Student: The target is peptidase M15 from Colwellia sp. RSH04: MSNSELKDKVVNWHQYRYPTIDNIPNEQSINAISDLCSNILLPIQNEFGEVSVTYGFTSHSLLKEIQKLNPSHIAPNLDQHASYEKNSRGKVICGRGGAACDIVVTGFESNMYEIAKWAADKLQLDRMYLYGNERPVHLSFGPENSRFIQIMNMRMDGRRFPGKRGTCKELSNLIGIADEL

The starting minibinder is: QEMSPEQDAEFQKYMRERLADLRALMKKEGASAKEEKIFNKMVESLNSGNYDLLYELMGELAKNEDFSEIFHFQ

A model of the two together, with the target as the first chain:
């Protein structure tokens, strides 16, 4: 799968849920999405197989529609899915820059921590959010190169809240591994 | 809601740090009297463990796009 096909997945992930919303990245966001695909998604696809984007790029218009439909939803600080998009006040929505998406890898739907461990070890990632071994993984690439990991807990009503945090080298401790047994 | 004591402590620590960042941002950008009242209620809600109210207040404050990015989780 080429970089351009991966970029299409990152931009067009919304079409089933939000069919009437244009989701057109600006030029700076296009470049950041391309870098995310080249540095994060393509290496994962080469190692493990087909990548599916469950939540990708959000233009300002798409973000507003998502927020309208989920008014109590809390999102990570400086929503990196918005890349370099600007709000109605002309301010960049996410000051960290870069790009982000949430993925699932075909065949690993019940073992996404294997993807997370490999990515944390091999890739130059900015942020990773973990929602459980059987859920999509949030991955970002950007100029901060934070190597930041945040565990995200989920309430029964579907709201997320932060848990433990650390760096990529601390990943095994953050997920409480006993997988060596 | 079904957080362990450890999870609750991690959440408390995280949210206090985010509220400190928000206070600094409100000082820098300016905040309305309504937004100041919302902030005070957020602190109270966190202290009392009323997380449902805390989430609602965060959503209300996020209507000002200058402040929305502090707490946005995807």
């Amino acid at each position: 799968m080429s970089n351009s096909e991966l970029k299409d997945k990152v931009v067009n992930w919304h079409q089933y849920r939000y069919p009437t919303i244009d989701n057109i990245p600006n030029e700076q966001s296009i470049n950041a999405i391309s870098d995310l695909c080249s540095n994060i998604l393509l290496p994962i696809q080469n190692e493990f197989g087909e990548v599916s984007v469950t939540y990708g790029f959000t233009s300002h218009s798409l973000l507003k529609e998502i927020q309208k439909l989920n008014p109590s939803h809390i999102a990570p600080n400086l929503d990196q899915h918005a890349s370099y998009e600007k709000n109605s006040r002309g301010k960049v929505i996410c000051g960290r820059g870069g790009a982000a998406c949430d993925i699932v890898v075909t065949g690993f739907e019940s073992n996404m921590y294997e993807i997370a461990k490999w990515a944390a070890d091999k890739l130059q990632l900015d942020r990773m959010y973990l929602y459980g071994n059987e859920r999509p993984v949030h991955l970002s690439f950007g100029p901060e190169n934070s190597r930041f990991i945040q565990i995200m807990n989920m309430r029964m009503d579907g709201r997320r809240f932060p848990g433990k945090r650390g760096t990529c080298k601390e990943l095994s401790n953050l997920i409480g591994i006993a997988d060596e047994l | 809601q079904e957080m362990s004591p450890e999870q609750d402590a991690e959440f408390q620590k995280y949210m206090r740090e985010r509220l400190a960042d928000l206070r600094a941002l409100m000082k820098k950008e300016g905040a309305s009297a309504k937004e100041e009242k919302i902030f005070n209620k957020m602190v109270e809600s966190l202290n009392s463990g009323n997380y449902d109210l805390l989430y609602e207040l965060m959503g209300e404050l996020a209507k000002n796009e200058d402040f929305s990015e502090i707490f946005h989780f995807q």

Tutor: All structures and binding changes here come from computational predictions, not measurements.

Student: What happens with F to V at position 11, E to M at 65, F to Y at 73 and Q to S at 74?

Tutor: Binder F11 and F73 pack against target P162, E65 pairs with target K64, and Q74 hydrogen-bonds to target Y55. The step is predicted to impair binding. Its pose is uncertain, so no single cause emerges.

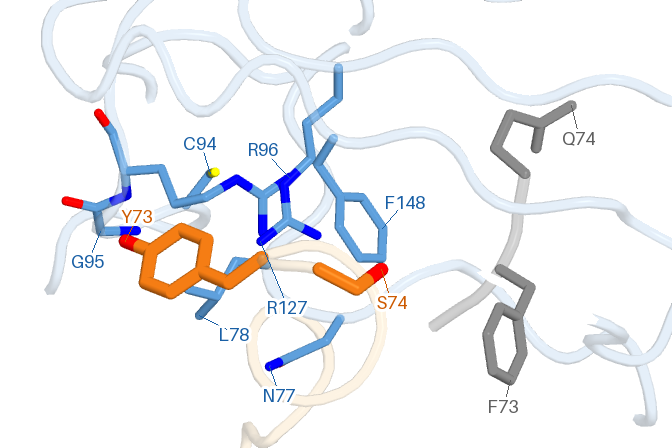
F to Y at 73 and Q to S at 74 near target L78 and R96, with old side chains gray, new ones orange and target residues blue. Only one of the repeated predictions is pictured each time, with dashes for its possible hydrogen bonds; a bond that most other predictions lack is treated as absent in the text.

Student: And Q to E at 7, L to F at 25 and H to P at 72?

Tutor: Q7 grazes target N153, L25 has no steady partner, and H72 brushes target N77 and D79. Computed binding goes down, with no reliable pose. Proline may disrupt the binder's strand.

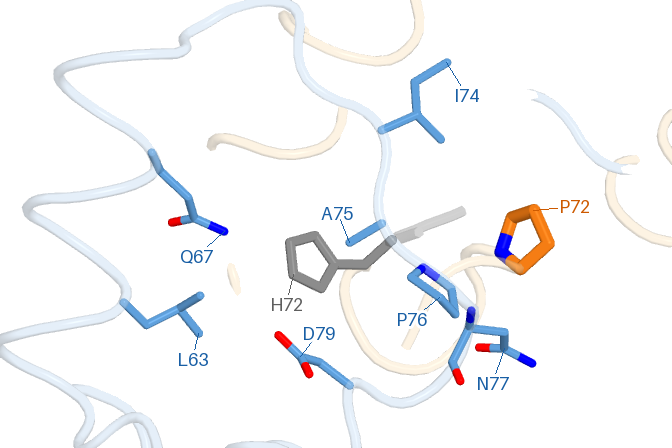
H to P at 72 near target A75, N77 and D79.

Student: What about E to F at 2, R to W at 18 and Q to W at 74?

Tutor: E2 grazes target M156, R18 sits near the like-charged target R165, and Q74 contacts target Y55. This is predicted to improve binding and becomes the reference. W18 packs on target P76 and W74 on target A75 and R160, while F2 finds no steady partner. Less repulsion and more packing probably help.

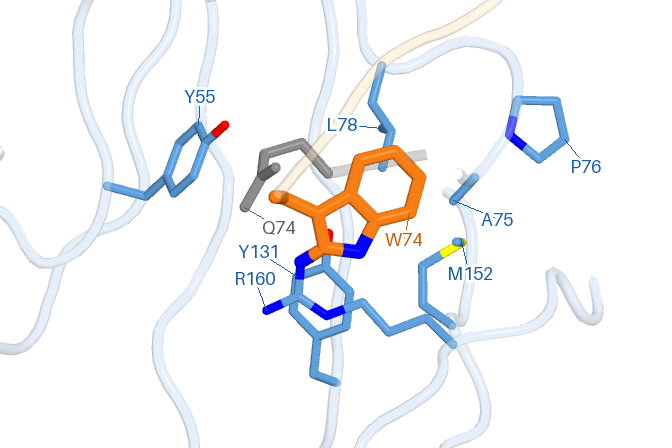
Q to W at 74 near target A75 and R160.

Student: Next, E to L at 17, D to E at 21, E to D at 65 and H to M at 72?

Tutor: E17 pairs with target R165, D21 has no steady contact, E65 engages target H60, K64 and S88, and H72 hydrogen-bonds to target D79. Computed binding goes up sharply, giving a new reference. Flexible M72 packs on target N77 and Y129, which may contribute. Yet L17 loses the salt bridge and D65 loses target S88, so contacts only partly explain the gain.

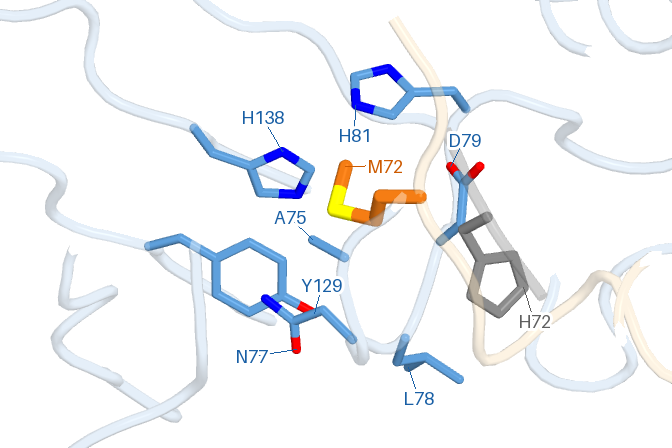
H to M at 72 near target N77 and Y129.

Student: How about F to N at 2, K to E at 41 and D to E at 65?

Tutor: F2 grazes target M156, K41 has no steady contact, and D65 engages target H60, K64 and N87. The variant is predicted to bind much more weakly. E65 regains target S88, while W74 loses a backbone hydrogen bond to target N70. That hardly explains so large a drop.

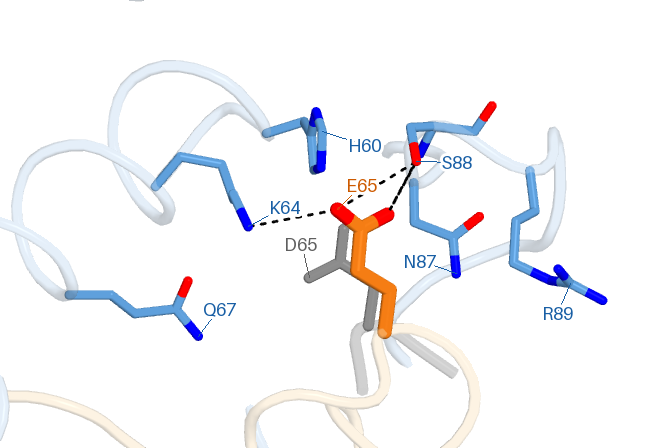
D to E at 65 near target H60, K64 and S88.

Student: And Y to D at 14, I to F at 70 and M to F at 72?

Tutor: Y14 lies along target P162 through R165, while I70 and M72 pair backbones with target N77 and A75. This is expected to hurt greatly. No dependable pose emerges, though losing Y14's broad ring is one plausible cause.

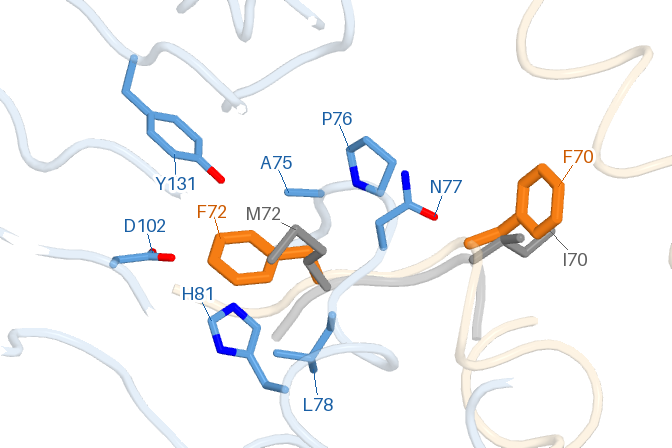
I to F at 70 and M to F at 72 near target A75 and N77.

Student: What about M to F at 58, M to F at 72 and W to Q at 74?

Tutor: M58 packs on target P76, M72 on target N77 and Y129, and W74 on target H73 through A75. Computed binding falls steeply. F58 shifts to target I74, F72 to target L63, I66 and Q67, and Q74 to target Y55. Binder I70 loses its backbone pairing, suggesting a displaced strand.

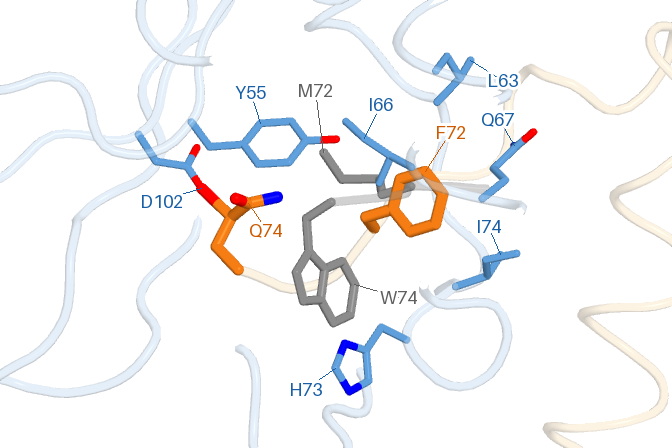
M to F at 72 and W to Q at 74 near target Y55, L63 and Q67.

Student: And M to Y at 72 with W to Q at 74?

Tutor: The same M72 and W74 contacts are at stake. The pair is predicted to impair binding severely. Y72 keeps the backbone bond to target A75, but Q74 trades tryptophan's contacts for target Y55. Losing tryptophan may explain both steps, though each also puts a ring at 72.

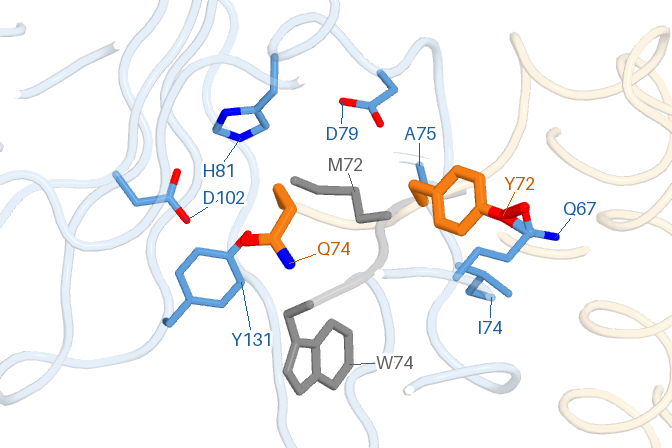
M to Y at 72 and W to Q at 74 near target I74, A75 and D79.

Student: What about D to E at 65 with I to M at 70?

Tutor: D65 engages target H60, K64 and N87, and I70 pairs backbones with target N77. This variant is predicted to bind more tightly and becomes the reference. M70 keeps the pairing, and the longer E65 reaches target S88. That reach may help, but the same mutation accompanied an earlier drop, so context seems to matter.

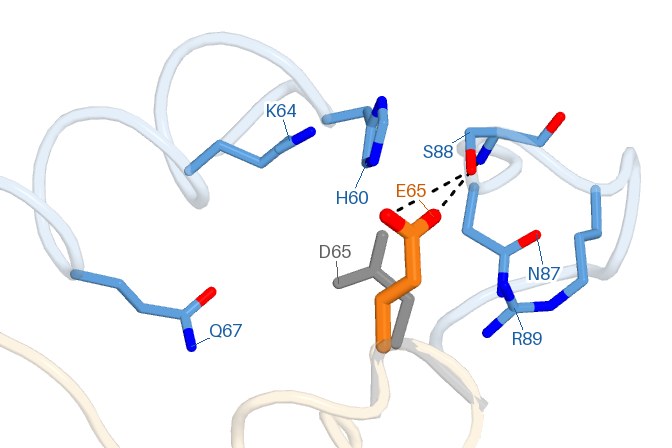
D to E at 65 near target H60, N87 and S88.

Student: Next, M to Q at 15 and D to I at 52?

Tutor: M15 packs on target P76 and P162, and D52 forms a salt bridge with target R159. Computed binding goes down a lot. Both replacements only graze those partners, probably because polar glutamine suits prolines poorly and isoleucine cannot pair with arginine.

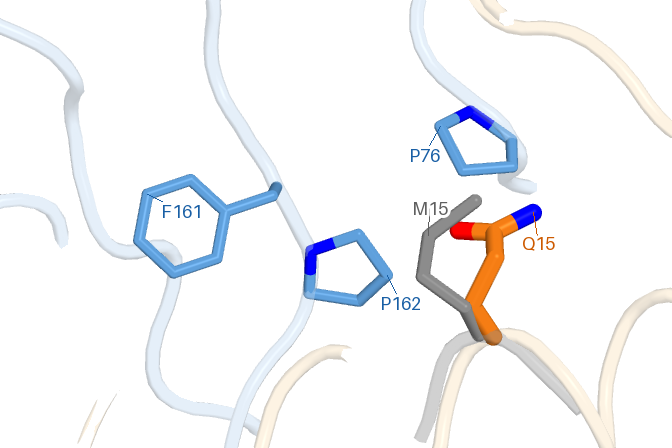
M to Q at 15 near target P76 and P162.

Student: And F to W at 11, N to I at 64, E to P at 65 and E to L at 69?

Tutor: F11 packs on target F161, while N64, E65 and E69 hydrogen-bond to target R89, S88 and G95 respectively. These are expected to hurt badly. The pose is unresolved, but stripping the loop's polar groups is a likely cost.

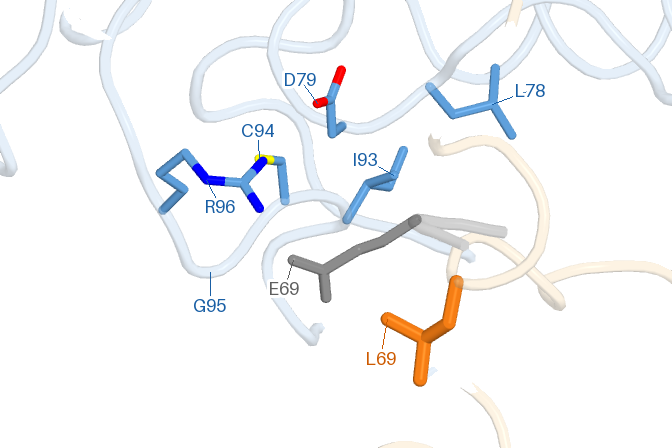
E to L at 69 near target C94 and G95.

Student: How about Y to F at 14 and M to L at 58?

Tutor: Y14 covers target P162 through R165, and M58 touches target P76. Computed binding is essentially unchanged, so the reference stays. F14 packs on target P76, N77, Q150 and P162, and L58 on target I74 and P76. Similar side chains apparently offer comparable packing.

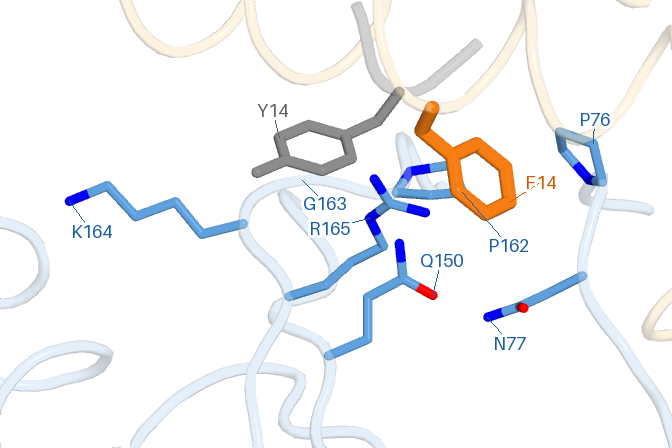
Y to F at 14 near target P76, Q150 and P162.

Student: What about E to K at 10, E to Y at 65, D to Q at 66 and F to L at 73?

Tutor: E10 contacts target K164, E65 target K64, D66 target R89 and K91, and F73 target Q67 and I74. Much weaker binding is predicted, without a trustworthy pose. Removing acids that face basic residues plausibly spoils the charge match.

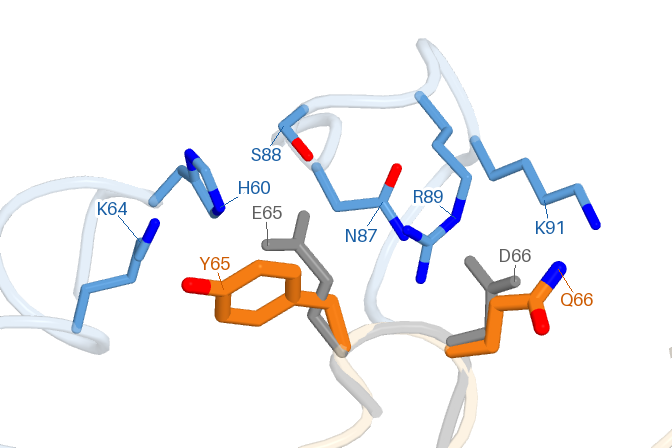
E to Y at 65 and D to Q at 66 near target K64, R89 and K91.

Student: And M to Q at 15, E to W at 69 and F to M at 73?

Tutor: M15 rests on target P76 and P162, E69 on target C94, and F73 on target Q67 and I74. Computed binding drops heavily. W69 spreads over target I93 through R96, but Q15 and M73 make only glancing contact. The lost packing probably outweighs the gain.

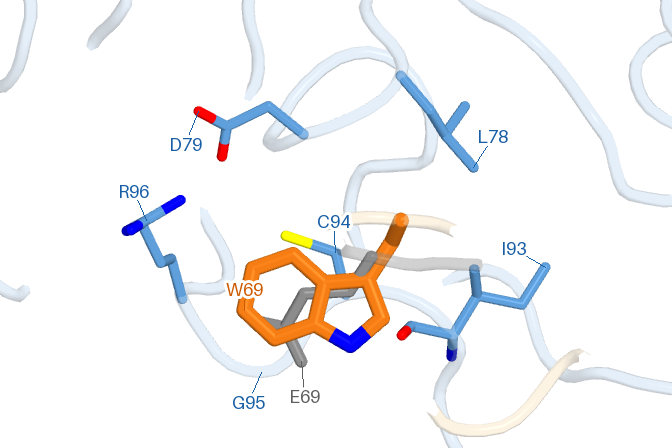
E to W at 69 near target I93 through R96.

Student: Next, Y to H at 14 and F to A at 71?

Tutor: Y14 covers target P162 through R165, and F71 packs on target I74. This is predicted to impair binding greatly. The pose is doubtful, but both mutations reduce hydrophobic surface, a possible cause.

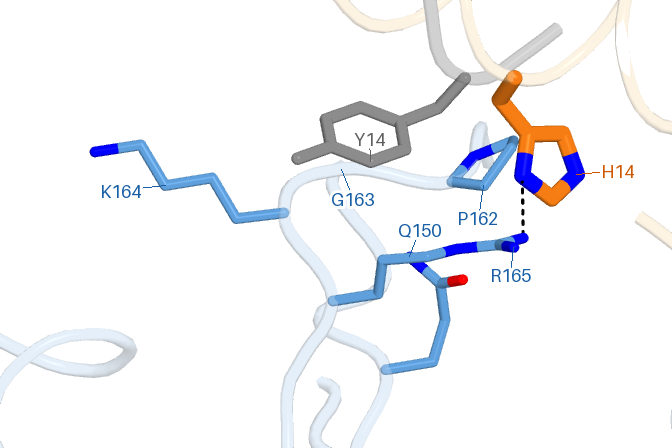
Y to H at 14 near target P162 and K164.

Student: What about Y to D at 14 with E to S at 29?

Tutor: Y14 has that same packing, and E29 pairs with target K91. Computed binding goes far down, with no settled pose. Losing either the ring or the salt bridge could be responsible.

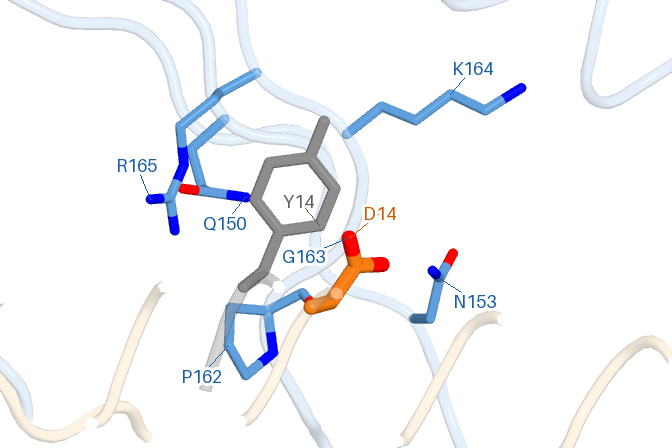
Y to D at 14 near target P162 and R165.

Student: And Y to R at 14, M to Y at 15, E to D at 29 and A to K at 62?

Tutor: Y14 and M15 share target P162, E29 pairs with target K91, and A62's backbone bonds to target Q67. The step is expected to hurt substantially. The placement is uncertain, though R14 might be repelled by target K164 and R165.

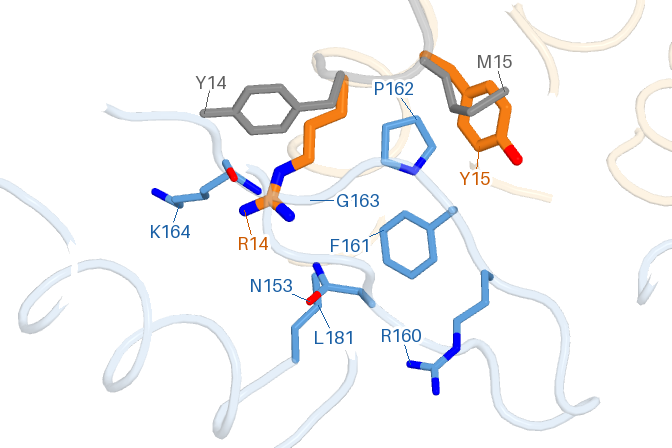
Y to R at 14 and M to Y at 15 near target F161, P162 and K164.

Student: How about Y to Q at 55, M to W at 58, A to Q at 62 and M to T at 72?

Tutor: Binder Y55 and M58 pack on target P76, A62 bonds to target Q67, and M72 contacts target Y55 and A75. This is predicted to bind far more weakly. No convincing pose appears, but packing around target P76 may be disturbed.

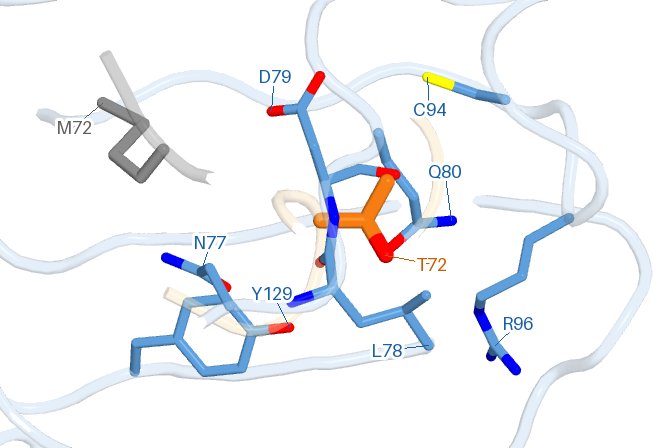
M to T at 72 near target N77 and Y129.

Student: Which design is best overall?

Tutor: The reference from the ninth step, with a confidently modelled interface and much tighter predicted binding than the start. It carries F2, L17, W18, E21, M70, M72 and W74: QFMSPEQDAEFQKYMRLWLAELRALMKKEGASAKEEKIFNKMVESLNSGNYDLLYELMGELAKNEDFSEMFMFW

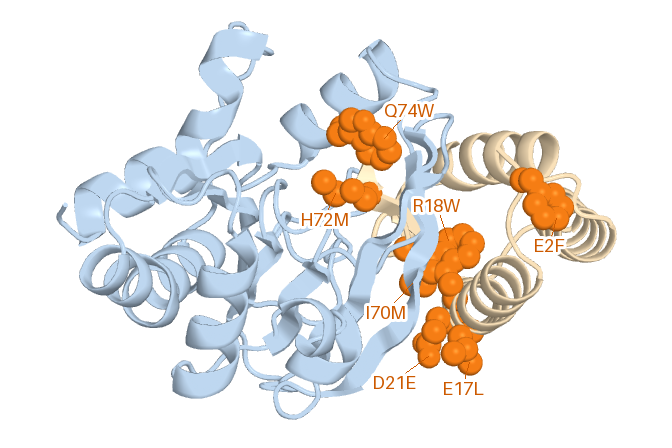
The final complex, with the target pale blue, the binder pale orange and side chains that differ from the start as orange spheres.

Student: What does this target want from a binder?

Tutor: The predictions favor hydrophobic cover for target P76, F161 and P162, from binder F11, Y or F at 14, M15, W18, Y55 and M or L at 58. They favor backbone pairing along target H73 through D79, with F71, flexible M72, F73 and W74 supplying packing. Acids at binder 29, 52, 65 and 66 suit target K91, R159, K64 and R89.

They disfavor charged or small polar residues at 14, glutamine at 15 or 74, rings or proline at 72, and removing those acids. Since every step combines mutations, each single preference remains an inference.